# Side-chain swaps in a minibinder against a *Knoellia flava* hemerythrin domain protein

The target, a hemerythrin domain-containing protein from *Knoellia flava*, or possibly one domain of it: MKQLDLPGQTHVAEGPLDHTGMYVMHHAFRRDLARFAAAATATPLGDLDTWAALSARWDRFCHVLHEHHHAEDTHYWPVLHAAVSARGTDSDRAEVTAMSDEHAEIDPALAALTTAWRAMADHPCDDHRHALEIRLAGLRELLGAHLEHEETVVLPLVQRVMNEDEMAGVELAIQKGYRLRDTPFMIGWV

The starting minibinder, of 64 residues: RSMSPYLRMYLEYVVENPDDPEEVQDAYNIAEQIVNGDFREYYESLSPEDQEFIRSVLEFLKSQ

Modelled complex:
């Protein structure tokens, strides 16, 4: 199966299992963080409407990222962990455990940024801009390392130890977990 | 085969929130590569329903 290789992607995990959605989601997260960082620097302090829109867009970004991590932690990584226990090594099992640990490290950085975006939208000032810039740079490093770790180690591990039936089960469980009613334009296509 | 649920979620998000030209352009480029470009083999493996979905997304994003 041909796998996507999108801008910013760090590896292509070749094999029969479908990583298309993972690569698309990772691309979107990388792009969005870069754009938030650029907007925090470039937006004039007096542009109150833009600061409010950025804070609202940040809330949507966090929602999507949390749903992505939740689906992995709840539906994907447990299946991968079982496959590794049956067909992998102790080193492979440690890599899967690291994914959820990294999610737990990212969550406080997201929460701090949510607070920082709201403070900026409520009262734009250079101190709030500086706080946003520092926190966004830290999150870009933290999330970027996590995405690279997943792409270079864990997605190839999936190709080695999981089969198509296991992946189909994961995909079905993830699909059932998503809330399509928050996208009414697209509801008629599902 | 069914479309990846992450790909579906991504495309649905952009269609529902088409207020960022860069997001729209990126989603358009990805959908175009799937339907008409280098990733056509994936598109051809999809169910008729999922093929219609991504074609409809492509038409919407083109109009933005």
């Amino acid at each position: 199966m041909k796998q996507l290789d999108l801008p910013g992607q760090t590896h292509v995990a070749e094999g029969p299992l479908d990583h298309t959605g993972m690569y698309v989601m990772h691309h979107a997260f990388r792009r969005d963080l870069a754009r938030f960082a650029a907007a925090a620097t470039a937006t004039p302090l007096g542009d109150l409407d833009t600061w409010a829109a950025l804070s609202a867009r940040w809330d949507r970004f966090c929602h999507v990222l949390h749903e992505h991590h939740h689906a992995e932690d709840t539906h994907y990584w447990p299946v991968l962990h079982a496959a590794v226990s049956a067909r992998g090594t102790d080193s492979d099992r440690a890599e899967v455990t690291a994914m959820s640990d990294e999610h737990a490290e990212i969550d406080p950085a997201l929460a701090a940024l949510t607070t920082a975006w709201r403070a900026m939208a409520d009262h734009p000032c250079d101190d709030h801009r500086h706080a946003l810039e520092i926190r966004l740079a830290g999150l870009r490093e933290l999330l970027g390392a996590h995405l690279e770790h997943e792409e270079t180690v864990v997605l190839p591990l999936v190709q080695r130890v999981m089969n198509e039936d296991e992946m189909a089960g994961v995909e079905l469980a993830i699909q059932k977990g998503y809330r399509l009613r928050d996208t009414p334009f697209m509801i008629g296509w599902v | 085969r069914s479309m990846s649920p992450y790909l579906r979620m991504y495309l649905e998000y952009v269609v529902e929130n088409p207020d960022d030209p860069e997001e729209v352009q990126d989603a358009y480029n990805i959908a175009e590569q799937i339907v008409n470009g280098d990733f056509r083999e994936y598109y051809e493996s999809l169910s008729p329903e999922d093929q219609e979905f991504i074609r409809s997304v492509l038409e919407f994003l083109k109009s933005q």

The site comprised the target's N-terminal loop, a helical face running from Thr20 to Arg35, nearby Arg57 and His68, and a C-terminal stretch including Ile174, Tyr178 and Phe185. All structures and changes in binding were computed, not measured in the laboratory. Each mutant carried three swaps and was compared with the parent, the best design up to that point.

## The arginine patch and its surroundings

Methionine in place of binder Arg1, with tryptophan in place of both Glu12 and Glu22, was flagged as probably leaving affinity about unchanged, and the parent was kept. Trp22 gave up a salt bridge to target Arg35 but lay against that residue, Phe36, Leu54 and Arg57, so added surface may have offset the lost charge pairing. Met1 settled against target Met1 and Asp18, while Trp12 only grazed target Met186.

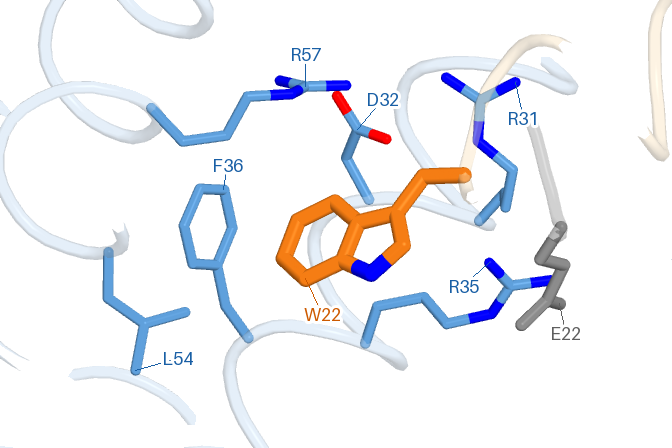
Tryptophan in place of binder Glu22 near target Arg35, Phe36, Leu54 and Arg57, with the old side chain gray, the new one orange and target residues blue. In every panel, a dashed line is a polar contact in that particular model; a bond that most other predictions lack is treated as absent in the text.

The binder with leucine in place of both Asp19 and Val57, and glutamate in place of Phe60, was predicted to underperform the parent. Leu19 rested on target Arg35 and Arg57 but could not replace the aspartate's salt bridges to Arg57 and Arg60. Binder Asp20 also lost its bridge to target Arg57. The other swaps lay off the interface, where any effect was presumably indirect.

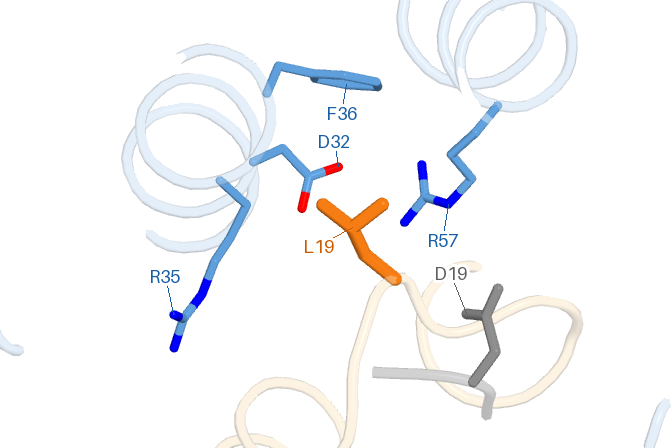
Leucine in place of binder Asp19 near target Arg35 and Arg57, with the old binder laid onto the new pose.

## The N-terminal loop and the helical faces

Introducing lysine in place of binder Leu7, arginine in place of Glu16 and phenylalanine in place of Tyr42 sharply lowered predicted affinity. No reliable complex emerged, so only the old contacts could be read. Leu7 had covered target Val24, a nonpolar surface unlikely to welcome a charge, and Tyr42 had hydrogen-bonded to target Asp18, which phenylalanine's side chain cannot do.

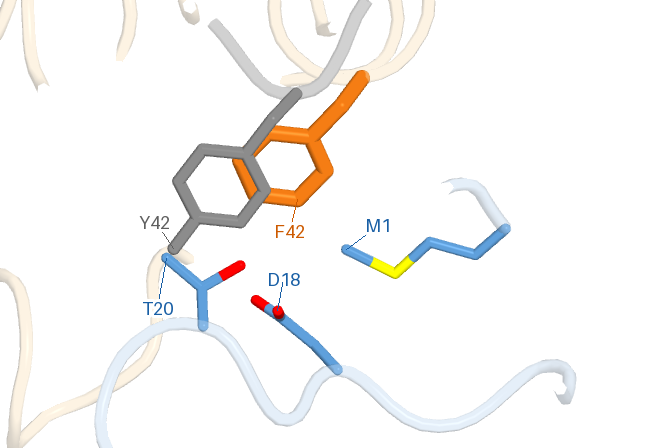
Phenylalanine in place of binder Tyr42, with target Met1, Asp18 and Thr20.

Phenylalanine in place of binder Pro5, tyrosine in place of Phe39 and lysine in place of Ser56 together signalled a large predicted gain in affinity, and this mutant became the parent. Phe5 lay against target Gln175 and Tyr178. Tyr39 kept the ring's contacts with target Lys2, Gln3 and Leu4 and added a hydrogen bond to the Asp5 backbone, while Lys56 merely brushed target Trp189. The two aromatic swaps were the likelier contributors, although neither was isolated. The gain came despite binder Tyr42 losing its hydrogen bond to target Asp18.

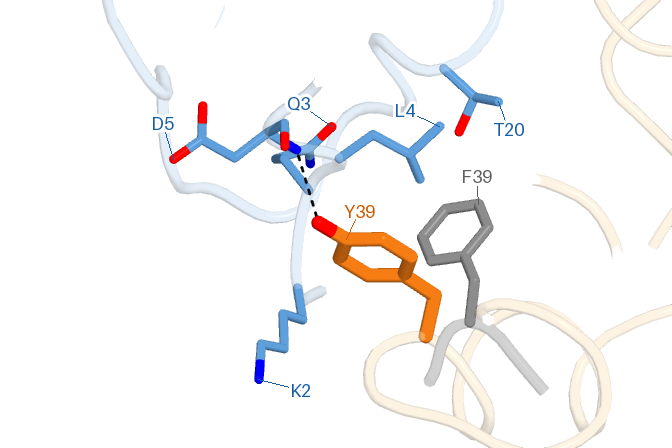
Tyrosine in place of binder Phe39 beside target Lys2, Gln3, Leu4 and Asp5.

The binder with tryptophan in place of Glu23, methionine in place of Ile30 and phenylalanine in place of Val57 was predicted to fall far short of the parent. Trp23 spread over target Arg31, Asp32 and Arg35, but the glutamate's salt bridges to Arg31 and Arg57 were gone. Met30 added contact with target Val24, and Phe57 lost the valine's contact with target Trp189. Bulk at position 23 appeared to be a poor substitute for charge.

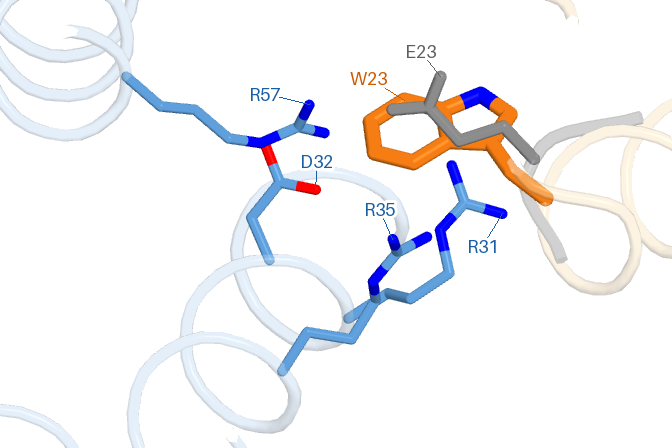
Tryptophan in place of binder Glu23 among target Arg31, Asp32, Arg35 and Arg57.

Introducing leucine in place of binder Tyr6, glutamine in place of Glu16 and leucine in place of Ile54 raised predicted affinity, and these swaps were carried forward in a new parent. Leu6 stayed on target Gly21, Met25 and Tyr178, though without the tyrosine's hydrogen bonds to His68 and Tyr178. Gln16 scarcely reached the target, and Leu54 made no steady contact. A smaller residue at position 6 may have seated the binder better, since binder Ile30 now met target Val24 and binder Tyr42 regained its bond to target Asp18.

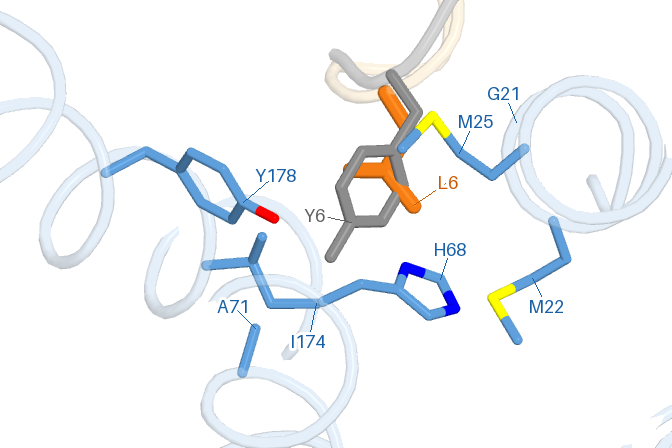
Leucine in place of binder Tyr6, with target Gly21, Met25, His68 and Tyr178.

Methionine in place of binder Arg1, alanine in place of Glu23 and phenylalanine in place of Tyr43 were flagged for a large predicted loss of affinity. Ala23 could not sustain the salt bridge to target Arg31, and Met1 lacked the arginine's hydrogen bond to the target Pro16 backbone. Position 43 lay off the interface. Methionine at position 1 had appeared earlier without a net penalty, albeit in another parent, so Glu23 seemed the costlier loss.

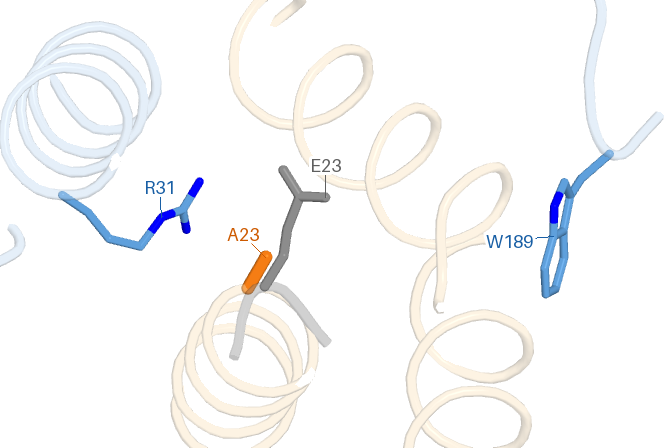
Alanine in place of binder Glu23 near target Arg31.

The binder with glutamate in place of Leu7, histidine in place of Tyr39 and threonine in place of Tyr42 was expected to bind far more weakly than the parent. Glu7 brought a negative charge close to target Asp18. His39 held only target Leu4, and Thr42 hardly reached target Met1 and Asp18. The binder shifted as a whole, and its Ser4 and Phe5 lost their hydrogen bonds to the target. Repulsion and a weakened hold on the loop plausibly acted together.

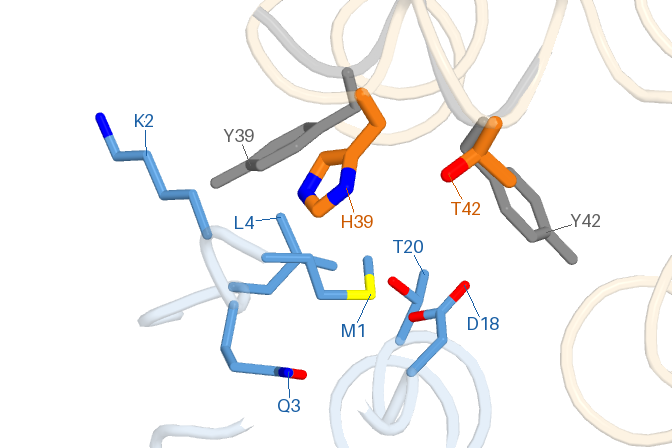
Histidine and threonine in place of binder Tyr39 and Tyr42 near target Met1 to Leu4 and Asp18, with the old binder laid onto the new pose.

## Around target Arg31 and Tyr178

Introducing glutamate in place of binder Tyr10, lysine in place of Glu22 and aspartate in place of Glu23 greatly reduced predicted affinity. Glu10 turned a hydrogen bond with target Arg31 into a salt bridge, but Lys22 lost the bridge to target Arg35, and the shorter Asp23 paired with target Arg35 and Arg57 instead of Arg31. Binder Phe5 also lost its hold on target Glu171 and Ile174. The placement of the acids seemed to matter, beyond their mere presence.

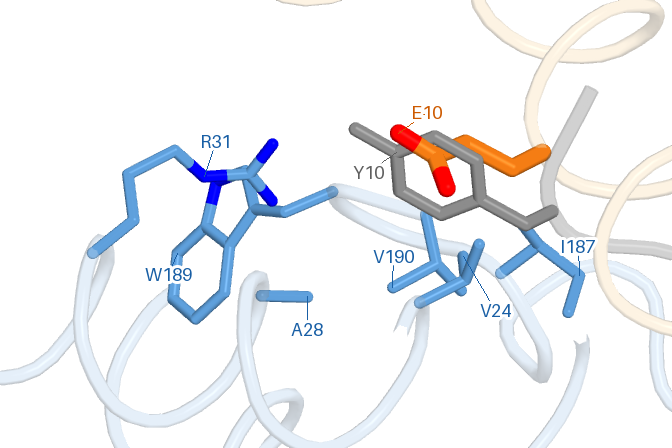
Glutamate in place of binder Tyr10, with target Val24, Ala28 and Arg31.

Arginine in place of binder Phe5, serine in place of Asp38 and arginine in place of Glu41 pointed to a steep drop in predicted affinity, and no binding arrangement could be modelled with confidence. Phe5 had nestled against target Ile174, Gln175 and Tyr178, whereas the two acids had only skimmed target Lys2. Exchanging that ring for a flexible, charged chain was the most plausible cause.

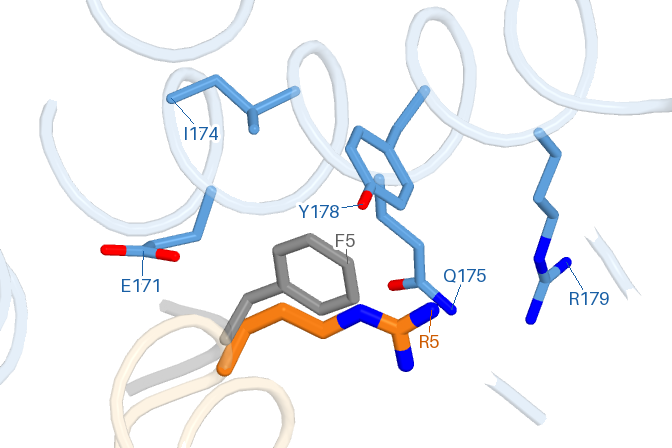
Arginine in place of binder Phe5, with target Glu171, Ile174, Gln175 and Tyr178.

## Both ends of the target chain

The binder with methionine in place of Tyr13, glutamate in place of Tyr39 and histidine in place of Tyr42 trailed the parent by a wide margin in predicted binding. Met13 gained contact with target Phe185 as binder Met9 lost it. Glu39 no longer engaged target Gln3 or the Asp5 backbone, and His42 retained only target Met1. Neither replacement seemed to match tyrosine's combination of broad ring and far-reaching hydroxyl.

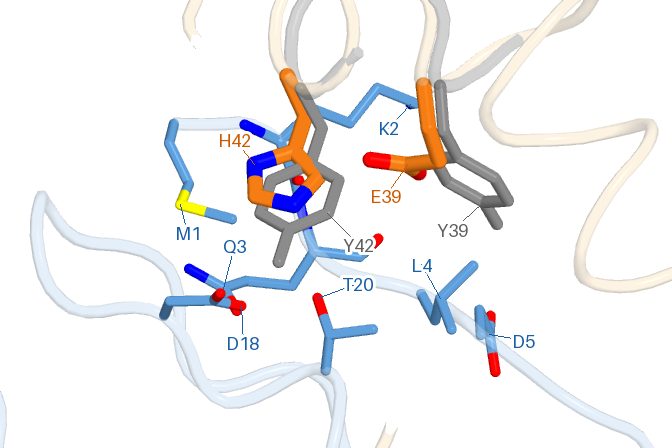
Glutamate and histidine in place of binder Tyr39 and Tyr42 beside target Met1 to Asp5, Asp18 and Thr20.

Introducing valine in place of binder Leu7, serine in place of Met9 and asparagine in place of Gln16 lowered predicted affinity. Val7 kept target Thr20 and added Val24, and position 16 remained peripheral. Ser9, however, left target Tyr178 and Phe185, probably being too short and polar to span these rings as methionine had. Binder Ser4 also lost its bond to the target Gly21 backbone.

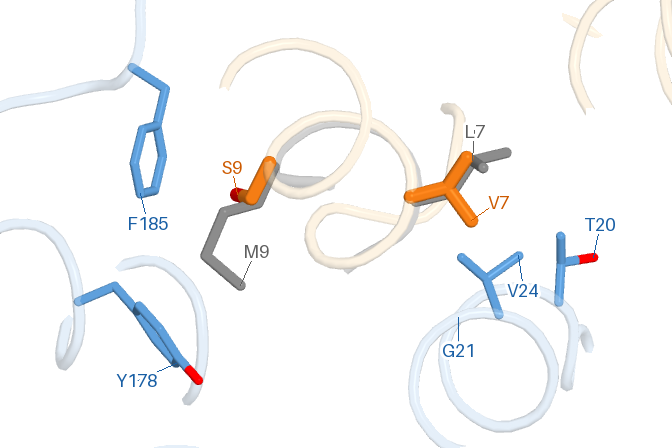
Valine and serine in place of binder Leu7 and Met9, with target Thr20, Val24, Tyr178 and Phe185.

## The polar contacts along the site

Glutamine in place of binder Arg1, asparagine in place of Tyr10 and serine in place of Asp26 were flagged for a predicted loss of affinity. Asn10 still touched target Val24 but no longer bonded to Arg31. Ser26 hydrogen-bonded to target His27 and Arg31 without the aspartate's charge, and binder Glu23 switched from target Arg31 to Arg60. Gln1 also missed the target Pro16 backbone, but the weakened network around Arg31 offered the likelier explanation.

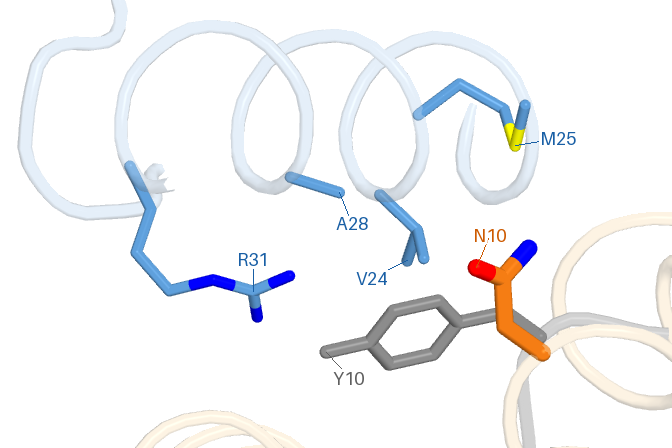
Asparagine in place of binder Tyr10, with target Val24, Ala28 and Arg31.

The binder with aspartate in place of Gln16, glutamate in place of Asp19 and arginine in place of Glu22 was modelled as binding less well than the parent. Neither new acid found a steady partner. Arg22 set a positive charge beside target Arg35 where a salt bridge had been, which probably cost affinity. Binder Asp26 picked up target Arg35 but let go of His27.

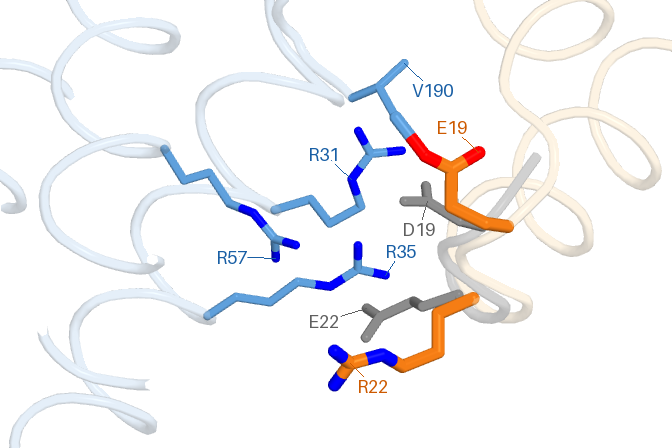
Arginine and glutamate in place of binder Glu22 and Asp19, with target Arg31, Arg35 and Arg57.

Introducing lysine in place of binder Arg1, glutamate in place of Asp38 and glycine in place of Tyr39 weakened predicted binding. Gly39 lost the tyrosine's whole grip on target Lys2 to Asp5, Lys1 lost the bond to target Pro16, and Glu38 remained marginal. The penalty was milder than when both binder Tyr39 and Tyr42 had been replaced, suggesting that Tyr42 still helped to hold the loop.

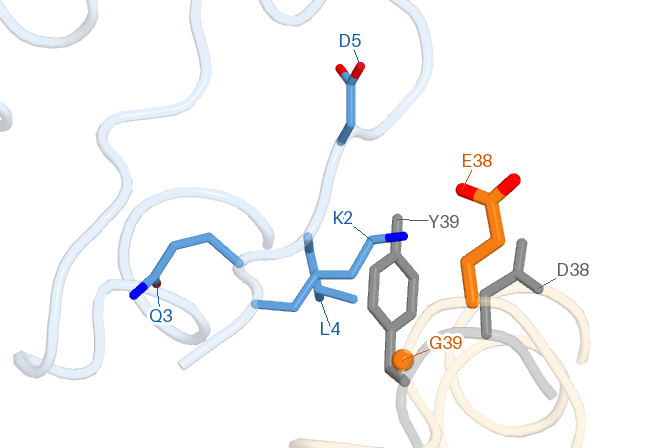
Glycine and glutamate in place of binder Tyr39 and Asp38 beside target Lys2 to Asp5.

## What the target wanted from a binder

The best design carried Phe5, Leu6, Gln16, Tyr39, Leu54 and Lys56. It was predicted to bind far better than the start, through a confidently modelled interface.

Its sequence: RSMSFLLRMYLEYVVQNPDDPEEVQDAYNIAEQIVNGDYREYYESLSPEDQEFLRKVLEFLKSQ

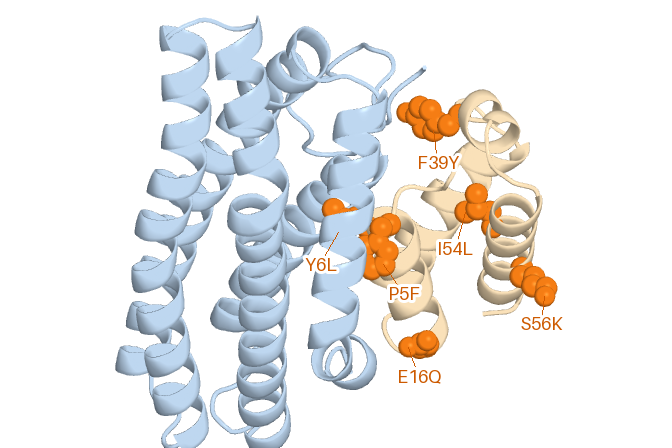
The whole final complex, with the target pale blue, the binder pale orange and side chains differing from the start as orange spheres.

Because swaps came in groups, preferences at single positions remained inferences. On the binder's first helix, the predictions favored nonpolar side chains: an aromatic ring at 5, leucine at 6 and methionine at 9 around target Tyr178, and an uncharged residue at 7 near target Thr20. They favored binder tyrosines at 39 and 42 to cover and hydrogen-bond the target's N-terminal loop. Facing target Arg31, Arg35 and Arg57, they favored acids at binder positions 20, 22, 23 and 26, especially Glu23, supported by Tyr10, although tryptophan at 22 appeared tolerable.

The changes to avoid, on these predictions, were charge at binder positions 5 or 7, a basic residue at 22, a short polar residue at 9, and loss of Glu23 or either loop-binding tyrosine.